Designing a nanobody against a Pseudomonas aeruginosa LysR family regulator

The target is a LysR family transcriptional regulator from Pseudomonas aeruginosa, possibly just one domain of it: MKTLGFSDDFDLYISVALTGSFSETGRVFEMPASSVMRRINNLEEKLETRLINRSTKKLVLTETGALFLKHARKISENINQARNEIKEHTSSAVGINLANK

The starting nanobody, numbered sequentially along its chain, is: EVQLVESGGGLVQPGGSLRLSCAASGGTSSDDSMGWFRQAPGKEREFVAAIILKSTITAYADSVKGRFTISADNSKNTAYLQMNSLKPEDTAVYYCAKRDVLSDFDWGQGTLVTVSS

A model of the two together, with the target as the first chain:
Amino acid sequence: MKTLGFSDDFDLYISVALTGSFSETGRVFEMPASSVMRRINNLEEKLETRLINRSTKKLVLTETGALFLKHARKISENINQARNEIKEHTSSAVGINLANK
Amino acid sequence: EVQLVESGGGLVQPGGSLRLSCAASGGTSSDDSMGWFRQAPGKEREFVAAIILKSTITAYADSVKGRFTISADNSKNTAYLQMNSLKPEDTAVYYCAKRDVLSDFDWGQGTLVTVSS
């Protein structure tokens, strides 16, 4: 089985969708806008479709891009939830008993 | 047709806190995002924070991480920006923004935040 190798780019893609800008996403991730654009281009190549319309004035998603965003956000939420549950378990799982039950 | 009503700006001393709110009217979809951009005099508008309205997914500019927290009340179609540990460089007009990801942002009128002693 092959993986597409794009899990690192989910949060990058979500940020482009939220900010509407490669430059602003670059500031969020502390990388150049050109690097953001290159990673998004690579993601589109792996998926064999355009996710973002690149007009001269603005960035908006394609219909496929909006569908991908729905899935990407759910995956990111699940990863964050898993990380939070691990942290809670590691730091004091036995001692934190939610006091009221 | 989307209208955004911002509130909560003002003058505050360094180290202080403010809470901005932005209520959206008009149509919404489940994947709309809301957030804030800010523009200081003579500077380009810059991203501050955003949230997907029916999600826990947020994004923050590096300059505000750990100090600002964005949240949403979906029943009121309202986003909030809690701004703590404010610094003089946070002085700007803060614009609420909302977008359907298939279209560009709708913008509020802006609210001034001044951080000064």

All structures and binding effects described here are computed, not measured.

Following S103R, the complex is predicted to be more stable, and this mutant becomes the running best. Serine and arginine both just graze the target's Val60, so the gain seems indirect. Elsewhere in CDR3, Val101 picks up the target's Ala17, Phe105 reaches its Gly20, and Asp104 forms a salt bridge with its Lys58.

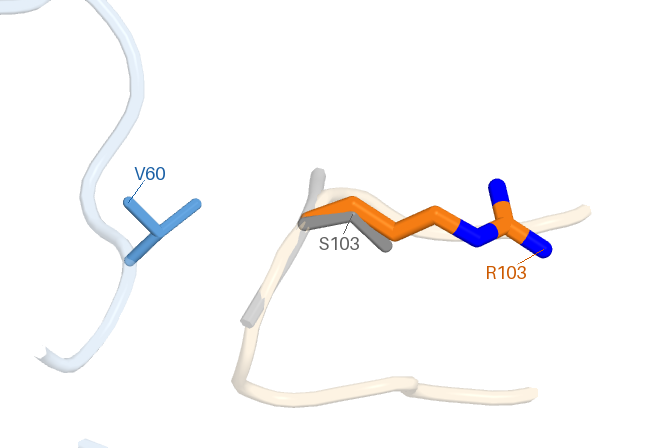
S103R beside the target's Val60, with the old side chain gray, the new one orange and target residues blue. These views use one predicted model apiece and draw its polar contacts as dashes; a bond that most other predictions lack is treated as absent in the text.

With S30D, the modelled complex forms about as readily, and the running best stays. This CDR1 serine has no steady contact, and aspartate only brushes the target's Arg73, apparently too lightly for the opposite charges to pay. The binder's Val101 also loses the target's Ala17.

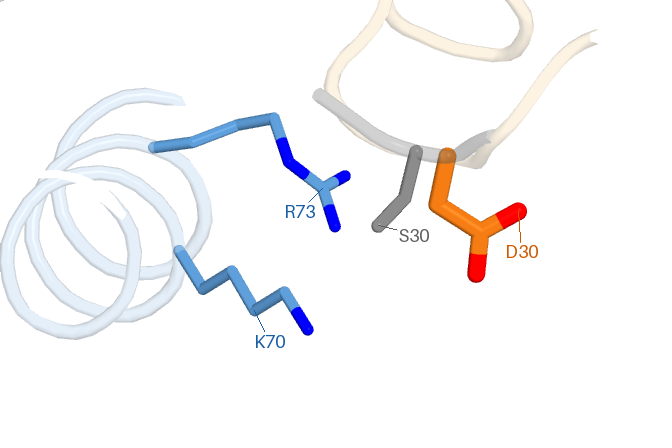
S30D near the target's Lys70 and Arg73.

The I52F mutant is predicted to bind better and becomes the running best. In CDR2, isoleucine lies against the target's Leu18 and Arg73; phenylalanine keeps both and adds Ile14 and Leu69. The ring probably covers this hydrophobic patch more fully, outweighing the contacts that the binder's Val101 and Leu102 lose with the target's Ala17 and Ala66.

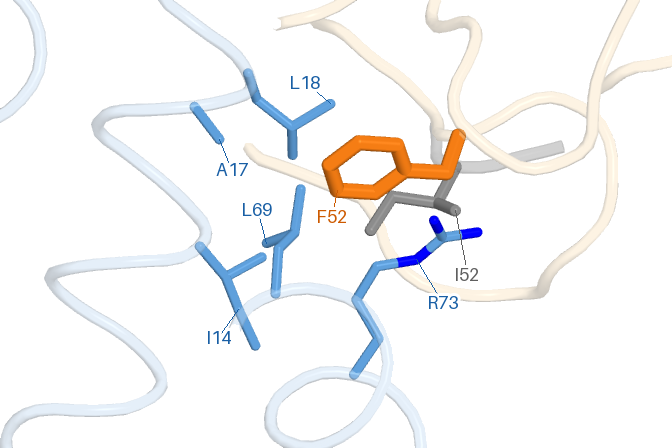
I52F among the target's Ile14, Ala17, Leu18, Leu69 and Arg73.

For S30E+V101F, the computed change in binding is an increase, and both swaps are carried forward. Phe101 retains valine's backbone hydrogen bond to the target's Leu61 and its packing with Leu61 and Leu69, and extends to Ala17 and Leu18. Position 30, whose backbone hydrogen-bonds to the target's Arg73 before the swap, now only skims it, and the framework's Phe47 loses the target's Val28. The added nonpolar packing is the likelier cause, but neither swap is tested alone.

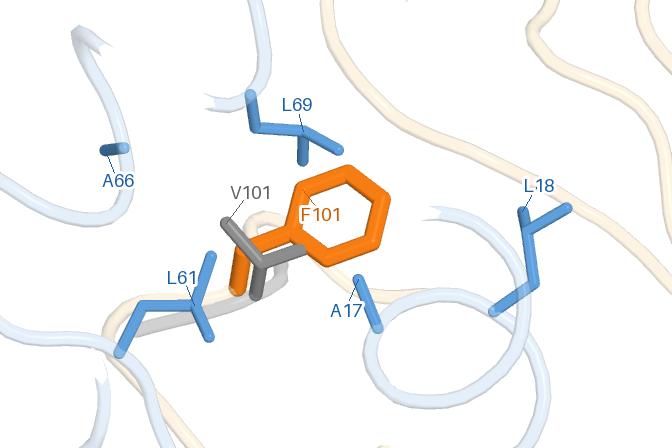
V101F with the target's Ala17, Leu18, Leu61, Ala66 and Leu69.

After T56V+D104E, the predicted complex is less stable, so neither swap is kept. Valine gives up threonine's faint contacts with the target's Glu77 and Asn80. Glutamate still lies against the target's Lys58 but loses the salt bridge, perhaps because its extra methylene misplaces the carboxylate. Either swap could be responsible.

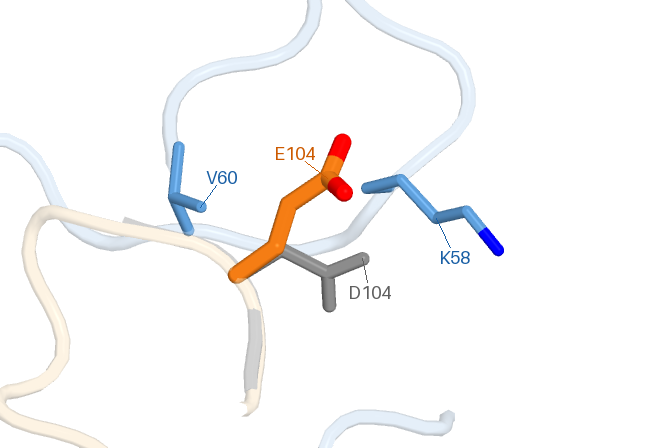
D104E beside the target's Lys58 and Val60.

Upon R103V, the complex is expected to form less readily, and arginine stays. Both side chains make only glancing contact with the target's Val60, so the contacts don't explain the loss. Since arginine also outdoes serine, its charge or its influence on the loop may matter.

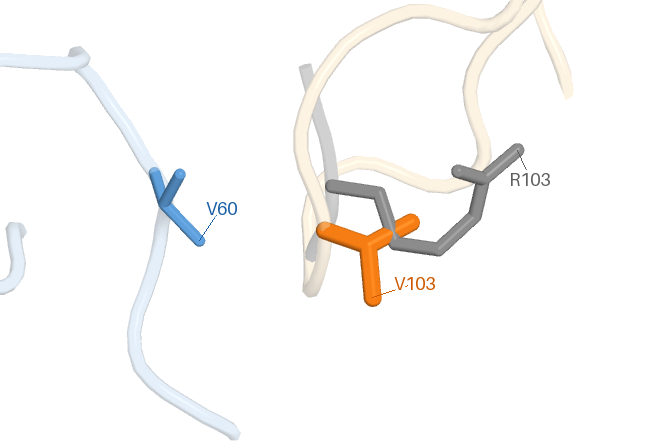
R103V next to the target's Val60.

The F105Y mutant is predicted to bind worse and is set aside. Phenylalanine rests on the target's Thr19 and Gly20, whereas tyrosine touches Ala17 through Gly20 only lightly, as though the hydroxyl keeps the ring from seating. The binder's Glu30 gains a hydrogen bond from its backbone to the target's Arg73, while Ile57 loses the target's Ser76.

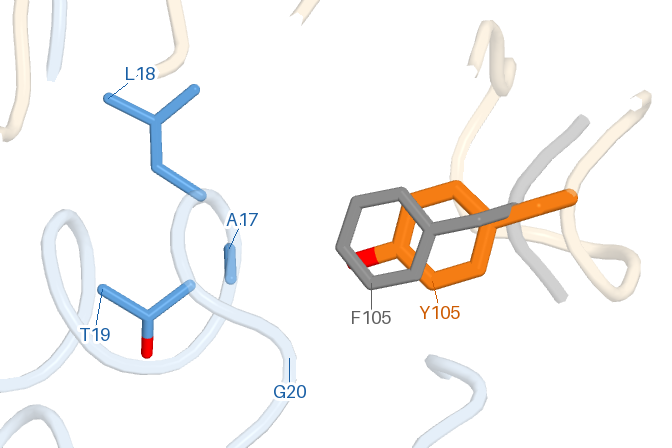
F105Y against the target's Ala17, Leu18, Thr19 and Gly20.

D31R brings a large decrease in predicted binding and is dropped. Asp31 in CDR1 makes salt bridges with the target's Lys70 and Arg73. Arginine loses both, hardly reaches Arg73, and puts a positive charge beside a positive patch, which probably explains the cost. The binder's Ile57 again leaves the target's Ser76.

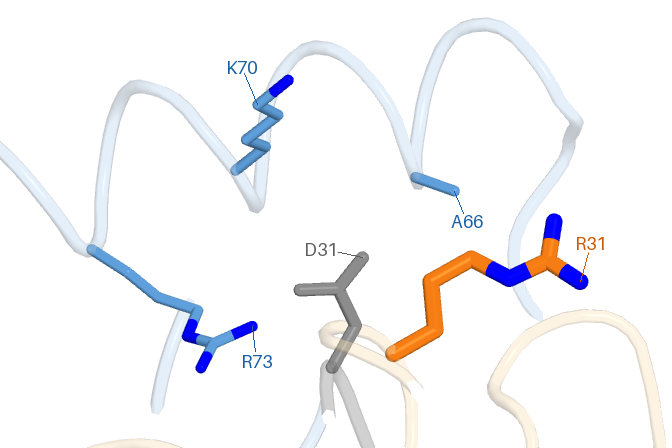
D31R near the target's Ala66, Lys70 and Arg73.

Following F101Y, the modelled complex is less stable, so phenylalanine remains. Tyrosine preserves the backbone bond to the target's Leu61 and the packing with Ala17, Leu61 and Leu69, but loses Leu18. A hydroxyl seems ill suited to this greasy site, and a new hydrogen bond between the binder's Glu30 backbone and the target's Arg73 doesn't compensate.

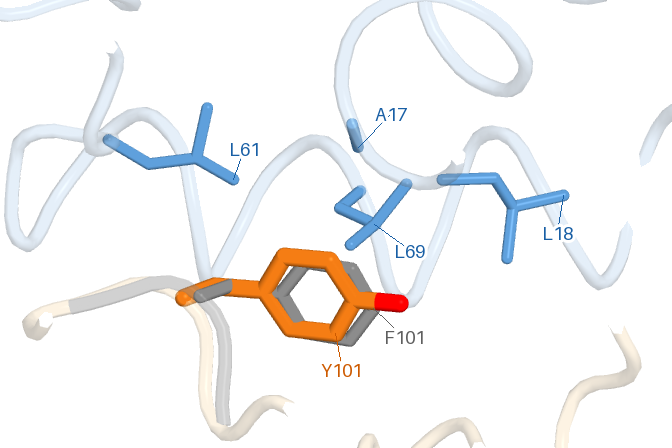
F101Y among the target's Ala17, Leu18, Leu61 and Leu69.

With L102Y, the complex is predicted to form far less readily, and the running best is unchanged. Leucine lies along the target's Glu63, while tyrosine moves to Ala66. The binder's Phe47 regains the target's Val28, but Phe101 loses its Leu18, suggesting that the bulkier ring disturbs a neighbour in CDR3.

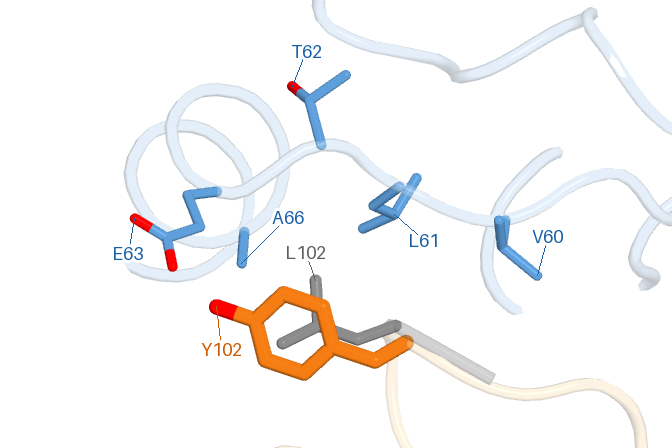
L102Y beside the target's Val60, Leu61, Thr62, Glu63 and Ala66.

The D104G mutant is expected to bind worse, and aspartate is retained. Glycine loses both the packing and the salt bridge with the target's Lys58, leaving a slight touch on Val60. This single swap supports a role for the charge pair, though glycine may also loosen the loop.

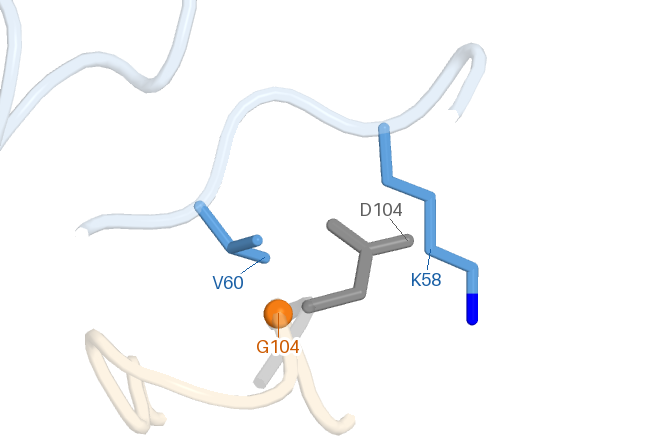
D104G near the target's Lys58 and Val60.

For F52W, computed binding decreases, and the swap is not kept. Tryptophan meets the same target residues as phenylalanine, Ile14, Leu18, Leu69 and Arg73, so the contacts give no explanation. Perhaps phenylalanine already fills the space and the larger indole fits less comfortably.

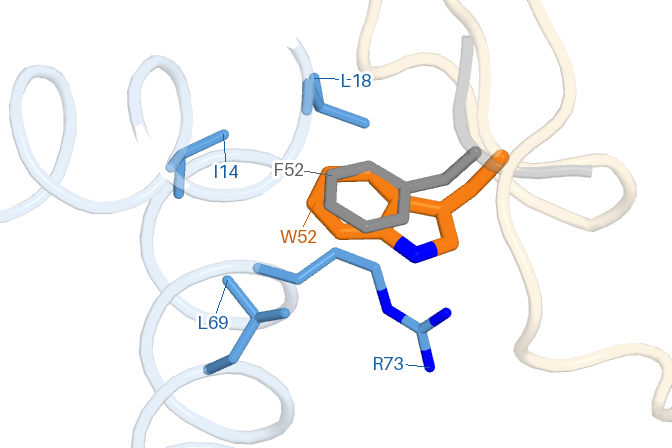
F52W among the target's Ile14, Leu18, Leu69 and Arg73.

After F105S, the predicted complex is far less stable, and the running best holds. Serine has no lasting contact where the ring covered the target's Thr19 and Gly20. The binder's Ile57 and Phe101 also lose the target's Ser76 and Leu18, respectively. Taken with tyrosine, this suggests a need for a sizeable, nonpolar side chain.

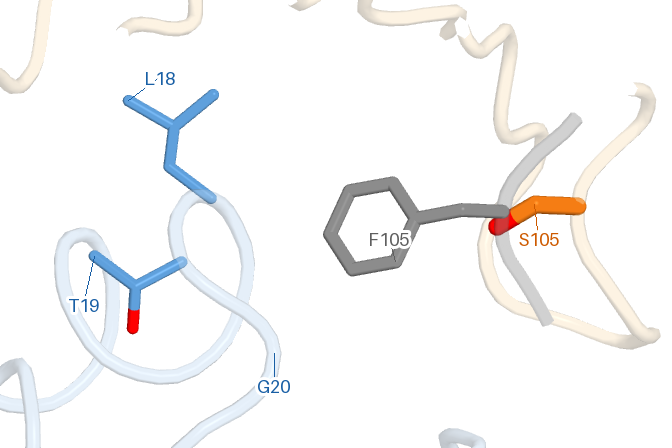
F105S beside the target's Leu18, Thr19 and Gly20.

Upon R99S, the complex is expected to form far less readily, so arginine stays. Arg99 in CDR3 hydrogen-bonds to the target's backbone at Ala17 and Leu59, a span serine is presumably too short to bridge. The mutant cannot be placed reliably on the target, so its contacts are unknown.

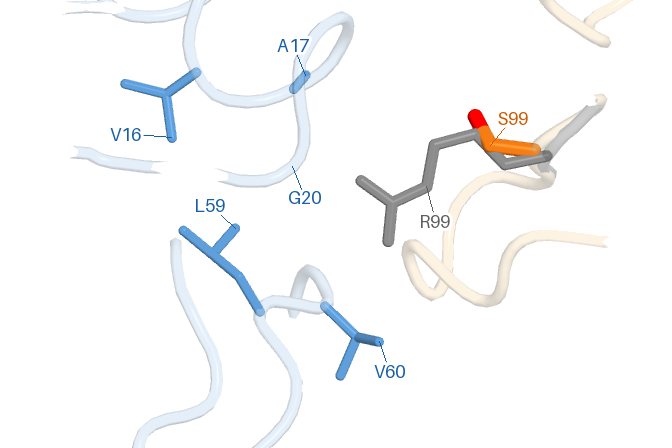
R99S laid onto the earlier design's pose, with the target's Val16, Ala17, Gly20, Leu59 and Val60.

The A50I mutant is predicted to bind far worse and is discarded. Ala50 in CDR2 sits against the target's Leu18, and with isoleucine no dependable binding arrangement emerges. There is probably too little room for a larger, branched side chain.

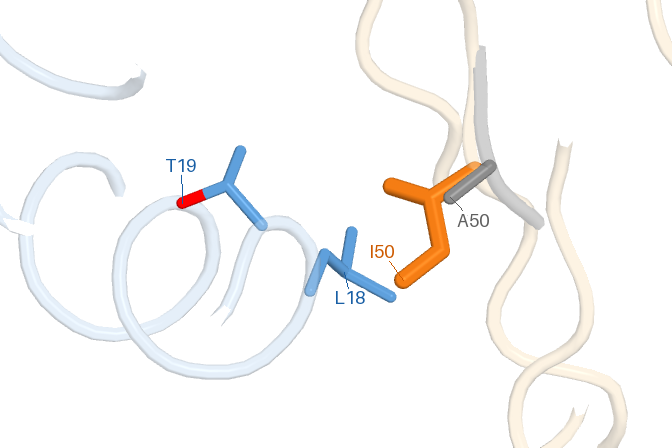
A50I laid onto the earlier design's pose, with the target's Leu18 and Thr19.

For F52Y+T56Y, predicted binding falls sharply, and neither swap is kept. Tyr52 retains phenylalanine's partners and adds hydrogen bonds to the target's backbone at Ile14 and Leu18, but Tyr56 loses threonine's light hold on Glu77 and Asn80. The binder's Ile57 also lets go of the target's Ser76 and Glu77, and Phe101 of its Leu18. CDR2 may have shifted, though the loss cannot be pinned on either swap.

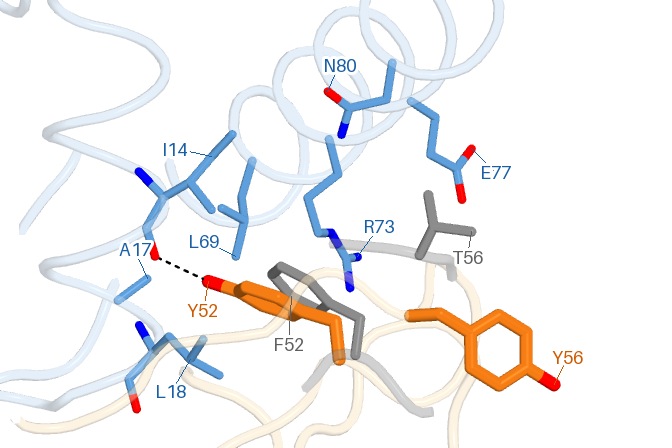
F52Y+T56Y with the target's Ile14, Ala17, Leu18, Leu69, Arg73, Glu77 and Asn80.

The best design overall carries S30E+I52F+V101F+S103R. It is predicted to bind far better than the start, with moderate confidence in the modelled interface. Its sequence is: EVQLVESGGGLVQPGGSLRLSCAASGGTSEDDSMGWFRQAPGKEREFVAAIFLKSTITAYADSVKGRFTISADNSKNTAYLQMNSLKPEDTAVYYCAKRDFLRDFDWGQGTLVTVSS

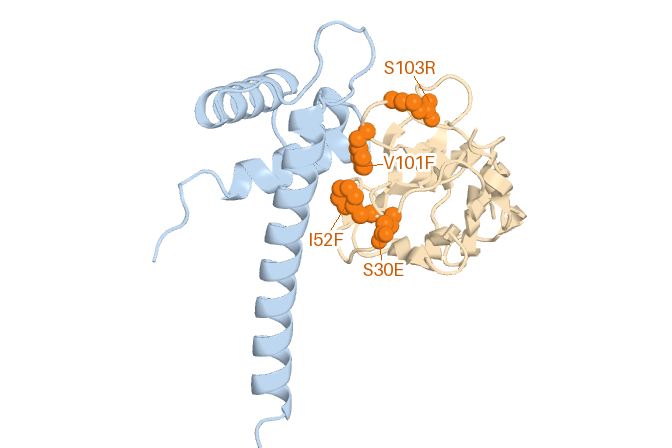
The whole final complex, with the target pale blue, the binder pale orange and the side chains that differ from the start as orange spheres.

The predictions favor a binder that covers the target's hydrophobic patch of Ile14, Ala17, Leu18, Leu61 and Leu69 with phenylalanines at 52 and 101, and lays another, at 105, over the target's Thr19 and Gly20. Around these, they favor the binder's Asp31 facing the target's Lys70 and Arg73, Asp104 paired with its Lys58, and Arg99 reaching its backbone. Binder position 50 does better small, 102 as leucine, and 103 as arginine, for reasons the contacts leave open. The binder's Phe47, Ser55 and Ile57 also meet the target, but are never varied.

The predictions argue against extra bulk at binder positions 50 and 102, tryptophan at 52, tyrosine at 101 or 105, a positive charge at 31, and trimming the side chains at 99, 104 or 105.